A two-helix minibinder for a Geobacter monooxygenase domain protein

The starting design is an 83-residue minibinder that lays two helices against a mostly helical patch of its target, an antibiotic biosynthesis monooxygenase domain protein from Geobacter.

Target: MFVVIVNFPPIKAGKETEFQQWFASSNQVFSGFEGFVRRRLLKSVEGETYAAIVEFETRAAFQAMHNSPVHDMYGEQVMPLFDGRPVPAFYEVIAG

Starting design: SEAERQRRIARLKREFARLQREAQRLYAQIQALIDRLDAGGLSPGERDRIVAEILRLRKQRRAIAAQQIRVAIQLRRARNGED

A model of the two together, with the target as the first chain:
Amino acid sequence: MFVVIVNFPPIKAGKETEFQQWFASSNQVFSGFEGFVRRRLLKSVEGETYAAIVEFETRAAFQAMHNSPVHDMYGEQVMPLFDGRPVPAFYEVIAG
Amino acid sequence: SEAERQRRIARLKREFARLQREAQRLYAQIQALIDRLDAGGLSPGERDRIVAEILRLRKQRRAIAAQQIRVAIQLRRARNGED
């Protein structure tokens, strides 16, 4: 299991609903990729920021989605909703 | 019928995969062209031609993305019995 945790910059004031709608819409399409397992949106309990936890069967499967034109299009839609860039961190499941 | 639903799901999965393979081919072509620009040693005319080809390939990839989005929506509807 290959796991990516994506930390988003703070969402611009008044854009949280649009951001959540973007997540749901993109999630519907990303679930069509081979090797997709699950993608969930996390909201910080102590702050006002969001993260996504993304699970794929393999690193190669994740990279195929990440390098896709679908990913590019949804990335273009979300970038105006915050200042800065999302920060990914990559993991393999070793227990659980 | 359940059998018809499963056949439709299989067709949509194959179409999504076909579109993904085409997008991957275009991605590889774009990366190769970017690598040629980064390597240097090109005349201004050579660089202009490469940039133009990258833009053309990116436009083709965007068209594939639109098709994949439509297929993914149909696939989710078929899985949910909403067709």

On binder helix 1, Phe16 rests against target Gly32 and Phe33, while Gln20, Ala23 and Tyr27 meet target Phe33, Pro69 and Asn67, respectively. On binder helix 2, Arg61 forms a salt bridge with target Asp72, and Ala65, Gln68, Ile69 and Ala72 cover a nonpolar surface made of target Val29, Pro69, Val70, Met73 and Tyr74.

All structures and outcomes here are computed, and none has been confirmed by experiment. Each mutant carries edits to the binder and is compared with the reference, the best design up to that point.

1. Changing glutamine 20 to valine and arginine 79 to threonine is strongly disfavored by the calculation. Binder Gln20 lies against target Phe33 and hydrogen-bonds to the backbone of target Ala64, whereas Arg79 only grazes target Ser31. A valine side chain cannot make that bond, a plausible cost, but the mutant has no reliable pose and the edits cannot be separated.

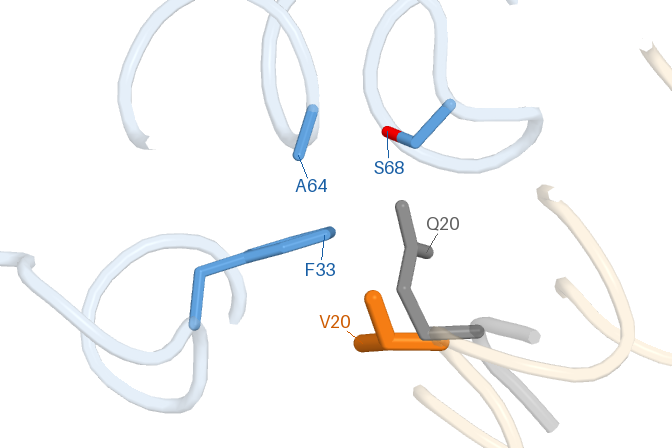
Glutamine 20 to valine near target Phe33, Ala64 and Ser68, with the old side chain gray, the new one orange and target residues blue. Only one of the repeated predictions is pictured each time, with dashes for its possible hydrogen bonds; a bond that most other predictions lack is treated as absent in the text.

2. Tyrosine 27 to glutamate with isoleucine 69 to valine is predicted to be very damaging. In the reference, binder Tyr27 contacts target Asn67, and Ile69 spans target Val29, Met73 and Tyr74. The mutant cannot be placed with confidence. Both edits remove nonpolar surface, and glutamate also brings a negative charge toward the region of target Asp72, so either could contribute.

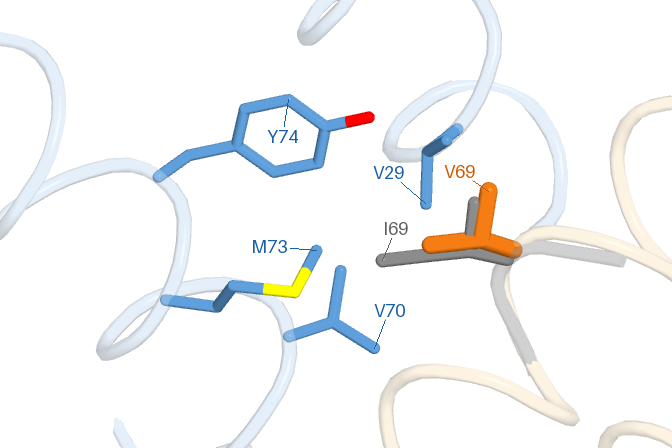
Isoleucine 69 to valine beside target Val29, Val70, Met73 and Tyr74.

3. With tyrosine 27 to asparagine and arginine 61 to histidine, predicted affinity decreases. Binder Asn27 scarcely reaches target Asn67. His61 keeps the arginine's contact with target Pro69 but loses the salt bridge to target Asp72 and the hydrogen bond to the backbone of target Asn67. Both replacements are shorter, and the loss cannot be assigned to one alone.

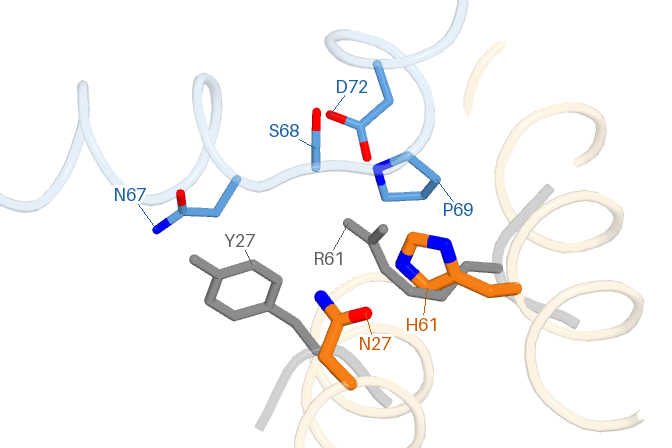
Arginine 61 to histidine and tyrosine 27 to asparagine, with target Asn67, Ser68, Pro69 and Asp72.

4. Isoleucine 69 to valine with arginine 76 to tyrosine is predicted to be beneficial, and this mutant becomes the reference. Binder Val69 retains target Val29 and Met73 but gives up Tyr74, while binder Tyr76 sits against target Gln28 as the arginine did. Elsewhere, binder Arg79 gains a hydrogen bond to the backbone of target Ser31, and Ala65 loses target Met73. These contacts do not reveal which edit helps. Since valine is acceptable here, glutamate 27 becomes the likelier problem in mutant 2.

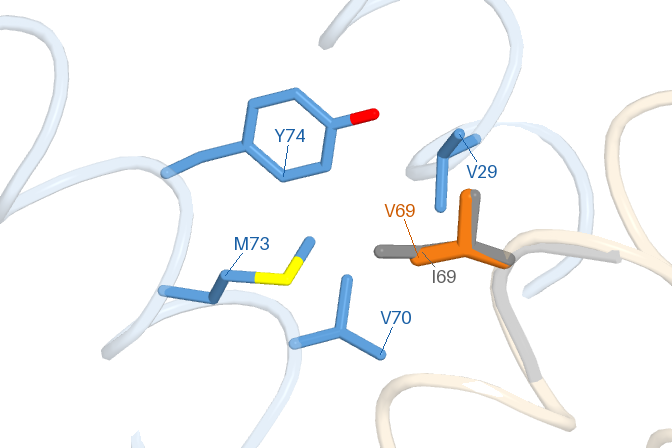
Isoleucine 69 to valine among target Val29, Val70, Met73 and Tyr74.

5. The pairing of alanine 23 to phenylalanine and glutamine 24 to threonine is predicted to be highly deleterious. Binder Ala23 sits directly against target Pro69, while Gln24 only brushes target Ala64. Where a methyl group already reaches the target, a phenyl ring probably has no room, although there is no dependable model of the mutant complex to confirm a clash.

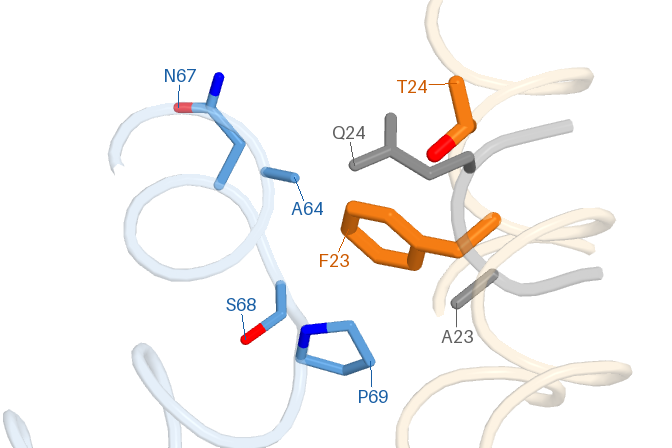
Alanine 23 to phenylalanine and glutamine 24 to threonine, with target Ala64, Asn67, Ser68 and Pro69.

6. After phenylalanine 16 to leucine and glutamine 68 to alanine, predicted affinity decreases sharply. The reference sets binder Phe16 against target Gly32 and Phe33, and Gln68 against target Val70. No convincing pose emerges for the mutant, perhaps because it sheds packing surface on both helices at once.

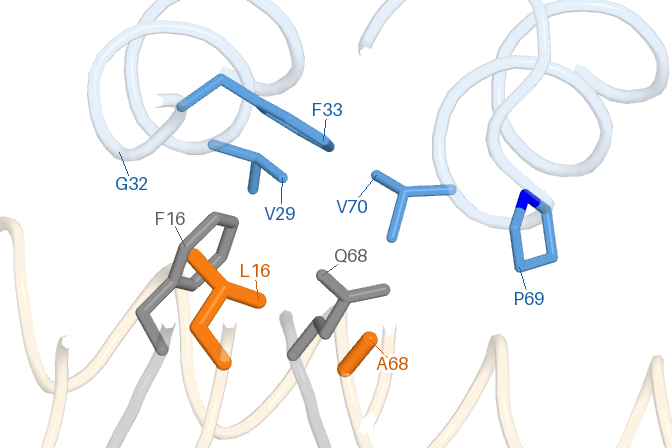
Phenylalanine 16 to leucine and glutamine 68 to alanine, with target Gly32, Phe33, Pro69 and Val70.

7. Phenylalanine 16 to alanine with tyrosine 76 to leucine is predicted to be very harmful. The edits remove the rings that touch target Gly32 and Phe33 and target Gln28, respectively, and the binder's placement becomes uncertain. A flat ring can lie close over glycine, which has no side chain. Together with mutant 6, this suggests that binder Phe16 matters, though neither mutant changes it alone.

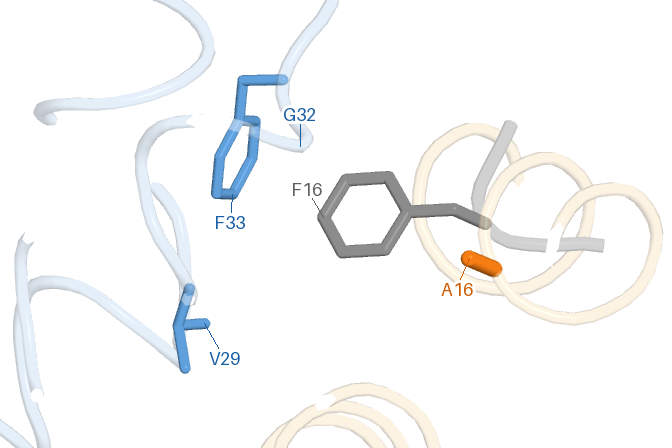
Phenylalanine 16 to alanine next to target Val29, Gly32 and Phe33.

8. Changing arginine 61 to leucine and alanine 72 to glycine is predicted to be neutral, so the reference stands. Binder Leu61 keeps target Pro69 but forfeits the polar links to target Asn67 and Asp72. Gly72 only skims target Gln28 and Val29, where alanine rested on the latter. New contacts may compensate: binder Phe16 reaches target Val29, and binder Gln24 and Tyr27 hydrogen-bond to the target backbone at Asn67 and Ser68. The arginine's salt bridge thus appears dispensable.

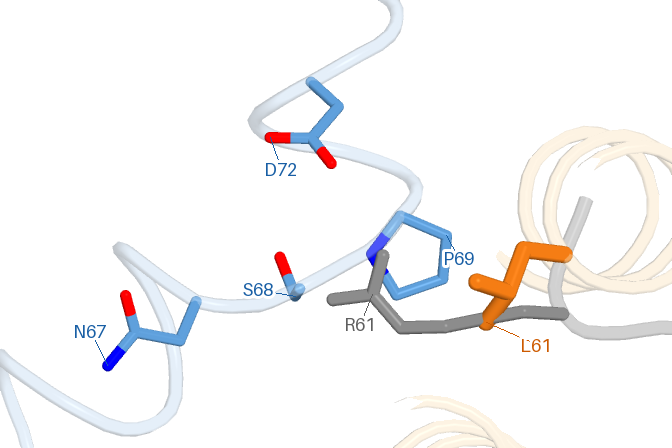
Arginine 61 to leucine near target Asn67, Ser68, Pro69 and Asp72.

9. Arginine 61 to leucine with alanine 72 to leucine is favored by the calculation, and both edits pass into the new reference. Where binder Ala72 met only target Val29, Leu72 also engages target Gly32, Phe33 and Val70. Leu61 has just a glancing contact with target Pro69. The pose shifts: binder Lys13 pairs with target Glu34, Gln20 moves from target Phe33 to Ser68, and Gln24 bonds to the backbone of target Asn67. Binder Phe16 loses target Gly32, and Ala65 loses target Val70. Only position 72 differs from mutant 8, which credits the advantage over that mutant to Leu72, probably because it fills a nonpolar hollow between target helices.

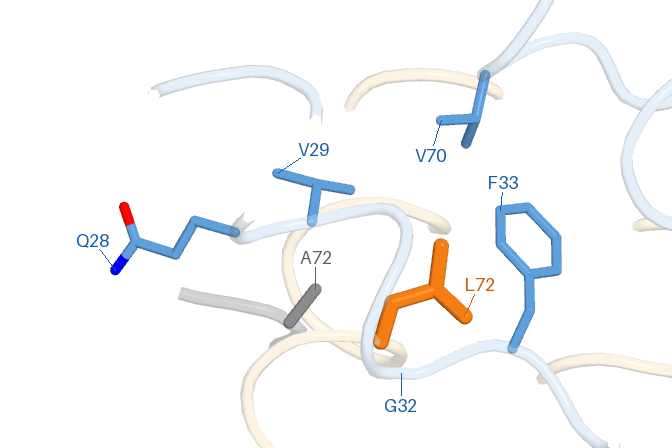
Alanine 72 to leucine among target Gln28, Val29, Gly32, Phe33 and Val70.

10. Leucine 61 to isoleucine with alanine 65 to glutamate is predicted to be severely damaging. Binder Leu61 is marginal to target Pro69, but Ala65 now lies against target Pro69 and Met73. Burying a larger, charged group on that nonpolar surface is the likelier cause, an inference from the reference because the mutant finds no reliable pose.

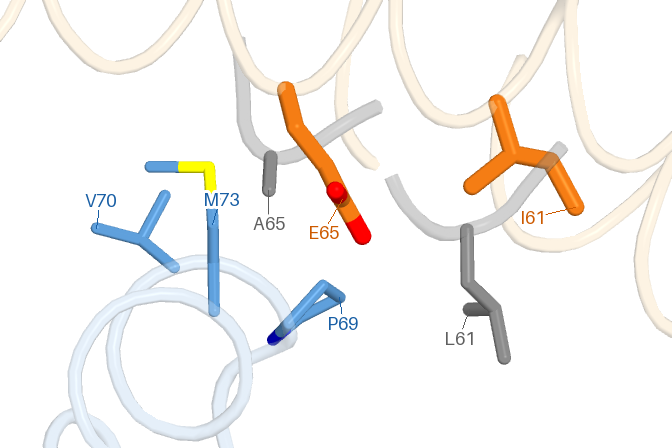
Alanine 65 to glutamate and leucine 61 to isoleucine, with target Pro69, Val70 and Met73.

11. The edits proline 44 to glutamate and tyrosine 76 to arginine are predicted to be tolerated, with no clear gain, and are not carried forward. Binder position 44 has no lasting contact with the target in either form. Tyr76 now rests on target Ser31, whereas the restored arginine lightly touches target Gln28, Ser31 and Gly32. The ring seems unnecessary in this pose.

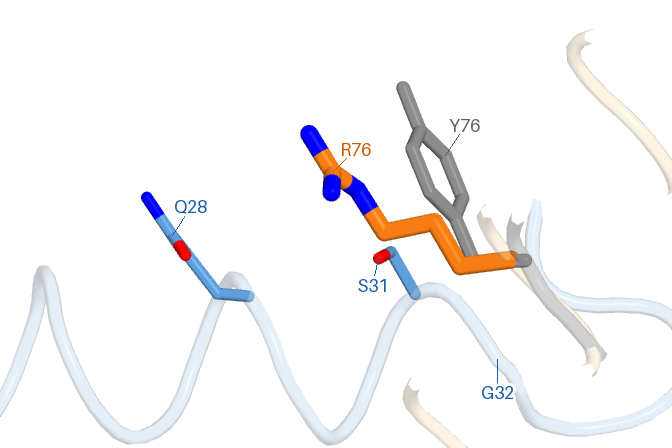
Tyrosine 76 to arginine beside target Gln28, Ser31 and Gly32.

12. Glutamate 22 to glutamine with tyrosine 76 to arginine leaves predicted affinity about level, and the reference is retained. Neither residue at binder position 22 engages the target steadily, and Arg76 again trades packing on target Ser31 for faint contacts. The hydrogen bond to the backbone of target Asn67 passes from binder Gln24 to Gln20, suggesting that either amide can serve it.

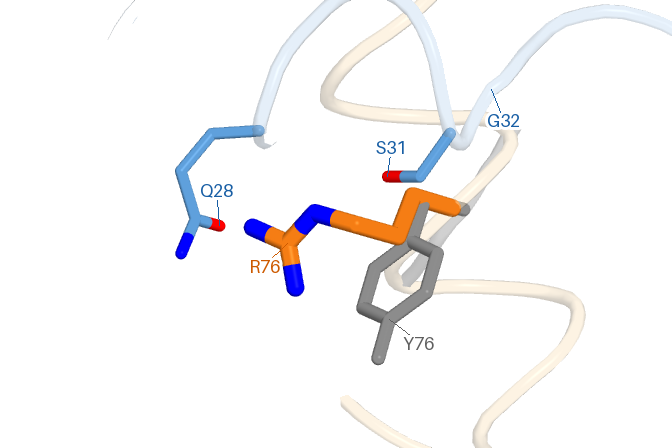
Tyrosine 76 to arginine, shown with target Gln28, Ser31 and Gly32.

13. Changing isoleucine 64 to tryptophan and tyrosine 76 to asparagine is disfavored by the calculation. Binder Ile64 grazes target Pro69, yet the larger tryptophan finds no steady contact. Asn76 replaces packing against target Ser31 with a hydrogen bond to it. An exposed bond competes with water and may not repay the lost surface, but the contacts do not clearly explain this result.

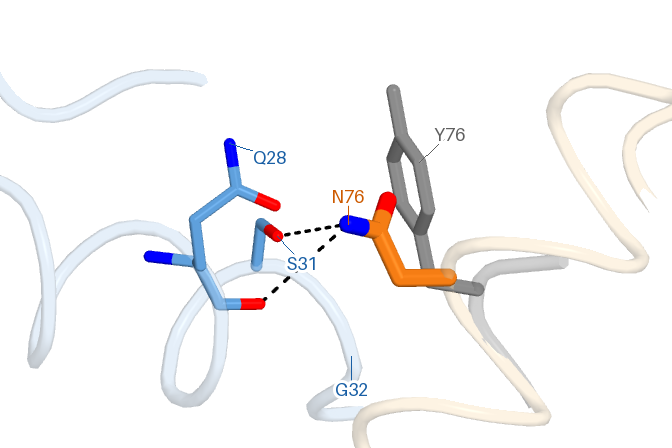
Tyrosine 76 to asparagine near target Gln28, Ser31 and Gly32.

14. Lysine 13 to leucine with leucine 61 to glutamine is predicted to be strongly deleterious. Binder Leu13 loses the salt bridge to target Glu34 and has no steady partner. The binder adopts a different pose, with Gln61 brushing target Gln28 instead of Pro69. The charge pair may help orient the helices, although the polar edit at 61 could also be responsible.

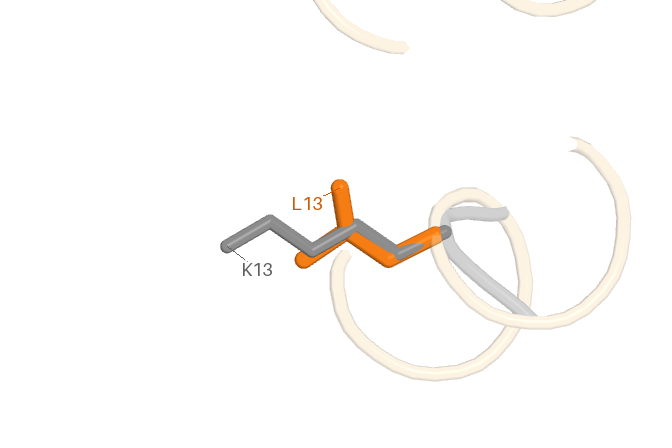
Lysine 13 to leucine, with the reference laid onto the mutant's pose and no target residue near enough to draw.

15. With glutamine 24 to arginine and leucine 61 to glutamine, predicted affinity decreases greatly. Binder Gln24 bonds to the backbone of target Asn67, a spot that may not accommodate a long, charged arginine, while Leu61 hardly meets target Pro69. The mutant has no trustworthy pose. Glutamine 61 is shared with mutant 14 and remains suspect, though polarity alone is a poor explanation, since earlier references carry arginine there.

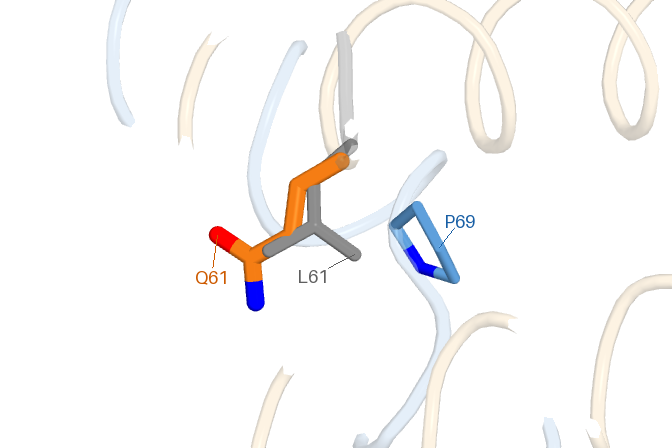
Leucine 61 to glutamine near target Pro69, with the mutant laid onto the reference's pose.

16. Phenylalanine 16 to tyrosine with alanine 23 to tryptophan is heavily disfavored by the calculation. Tyrosine adds a hydroxyl to the ring that meets target Phe33, and tryptophan puts a double ring where a methyl group meets target Pro69. The complex cannot be modelled confidently. As in mutant 5, crowding at binder position 23 is plausible, but the accompanying edit may contribute.

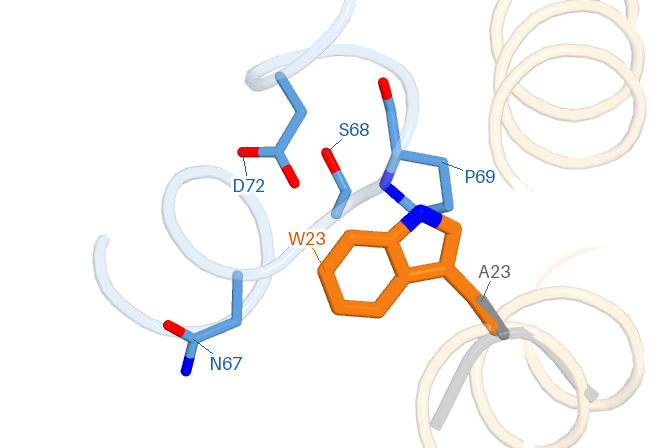
Alanine 23 to tryptophan near target Asn67, Ser68, Pro69 and Asp72, with the mutant laid onto the reference's pose.

The best design overall is mutant 9, which the calculation strongly favors over the start. It carries arginine 61 to leucine, isoleucine 69 to valine, alanine 72 to leucine and arginine 76 to tyrosine, and its interface is predicted with confidence.

Final design: SEAERQRRIARLKREFARLQREAQRLYAQIQALIDRLDAGGLSPGERDRIVAEILRLRKQLRAIAAQQVRVLIQLYRARNGED

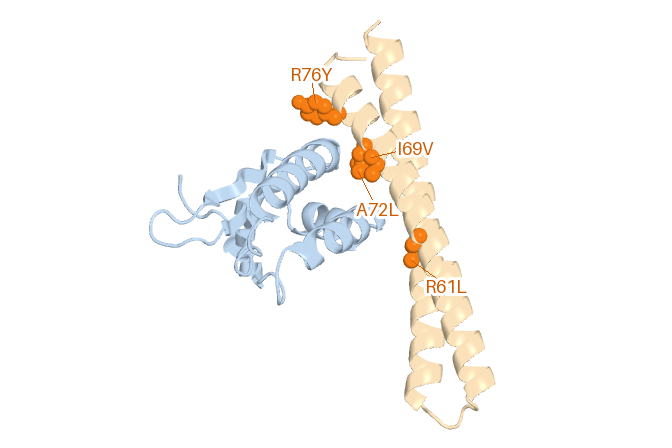
The final complex, with the target pale blue, the binder pale orange and side chains that differ from the start as orange spheres.

Against this target, the predictions favor a nonpolar core on binder helix 2. The best-supported choice is leucine at 72, reaching target Val29, Gly32, Phe33 and Val70. Beside it, binder Val69 covers target Val29 and Val70, and Gln68 lies along target Pro69 and Val70. Paired edits also argue, less directly, for keeping phenylalanine at binder position 16 against target Phe33, and small alanines at 23 and 65 around target Pro69.

Polar side chains surround that core in the final model. Binder Lys13 and Arg79 form salt bridges with target Glu34, and Arg58 forms one with target Glu76. Binder Gln20 rests on target Ser68, Gln24 bonds to the backbone of target Asn67, and Tyr27 lies on target Pro69 while bonding to target Asp72. Binder position 76 appears to accept tyrosine or arginine, and position 61 needs no salt bridge.

The predictions disfavor mutants that put large rings at binder position 23, glutamate at 65 or glutamine at 61, and those that replace Lys13, Phe16, Gln20, Gln24, Tyr27 or Gln68. Each of these cautions rests on edits made in pairs.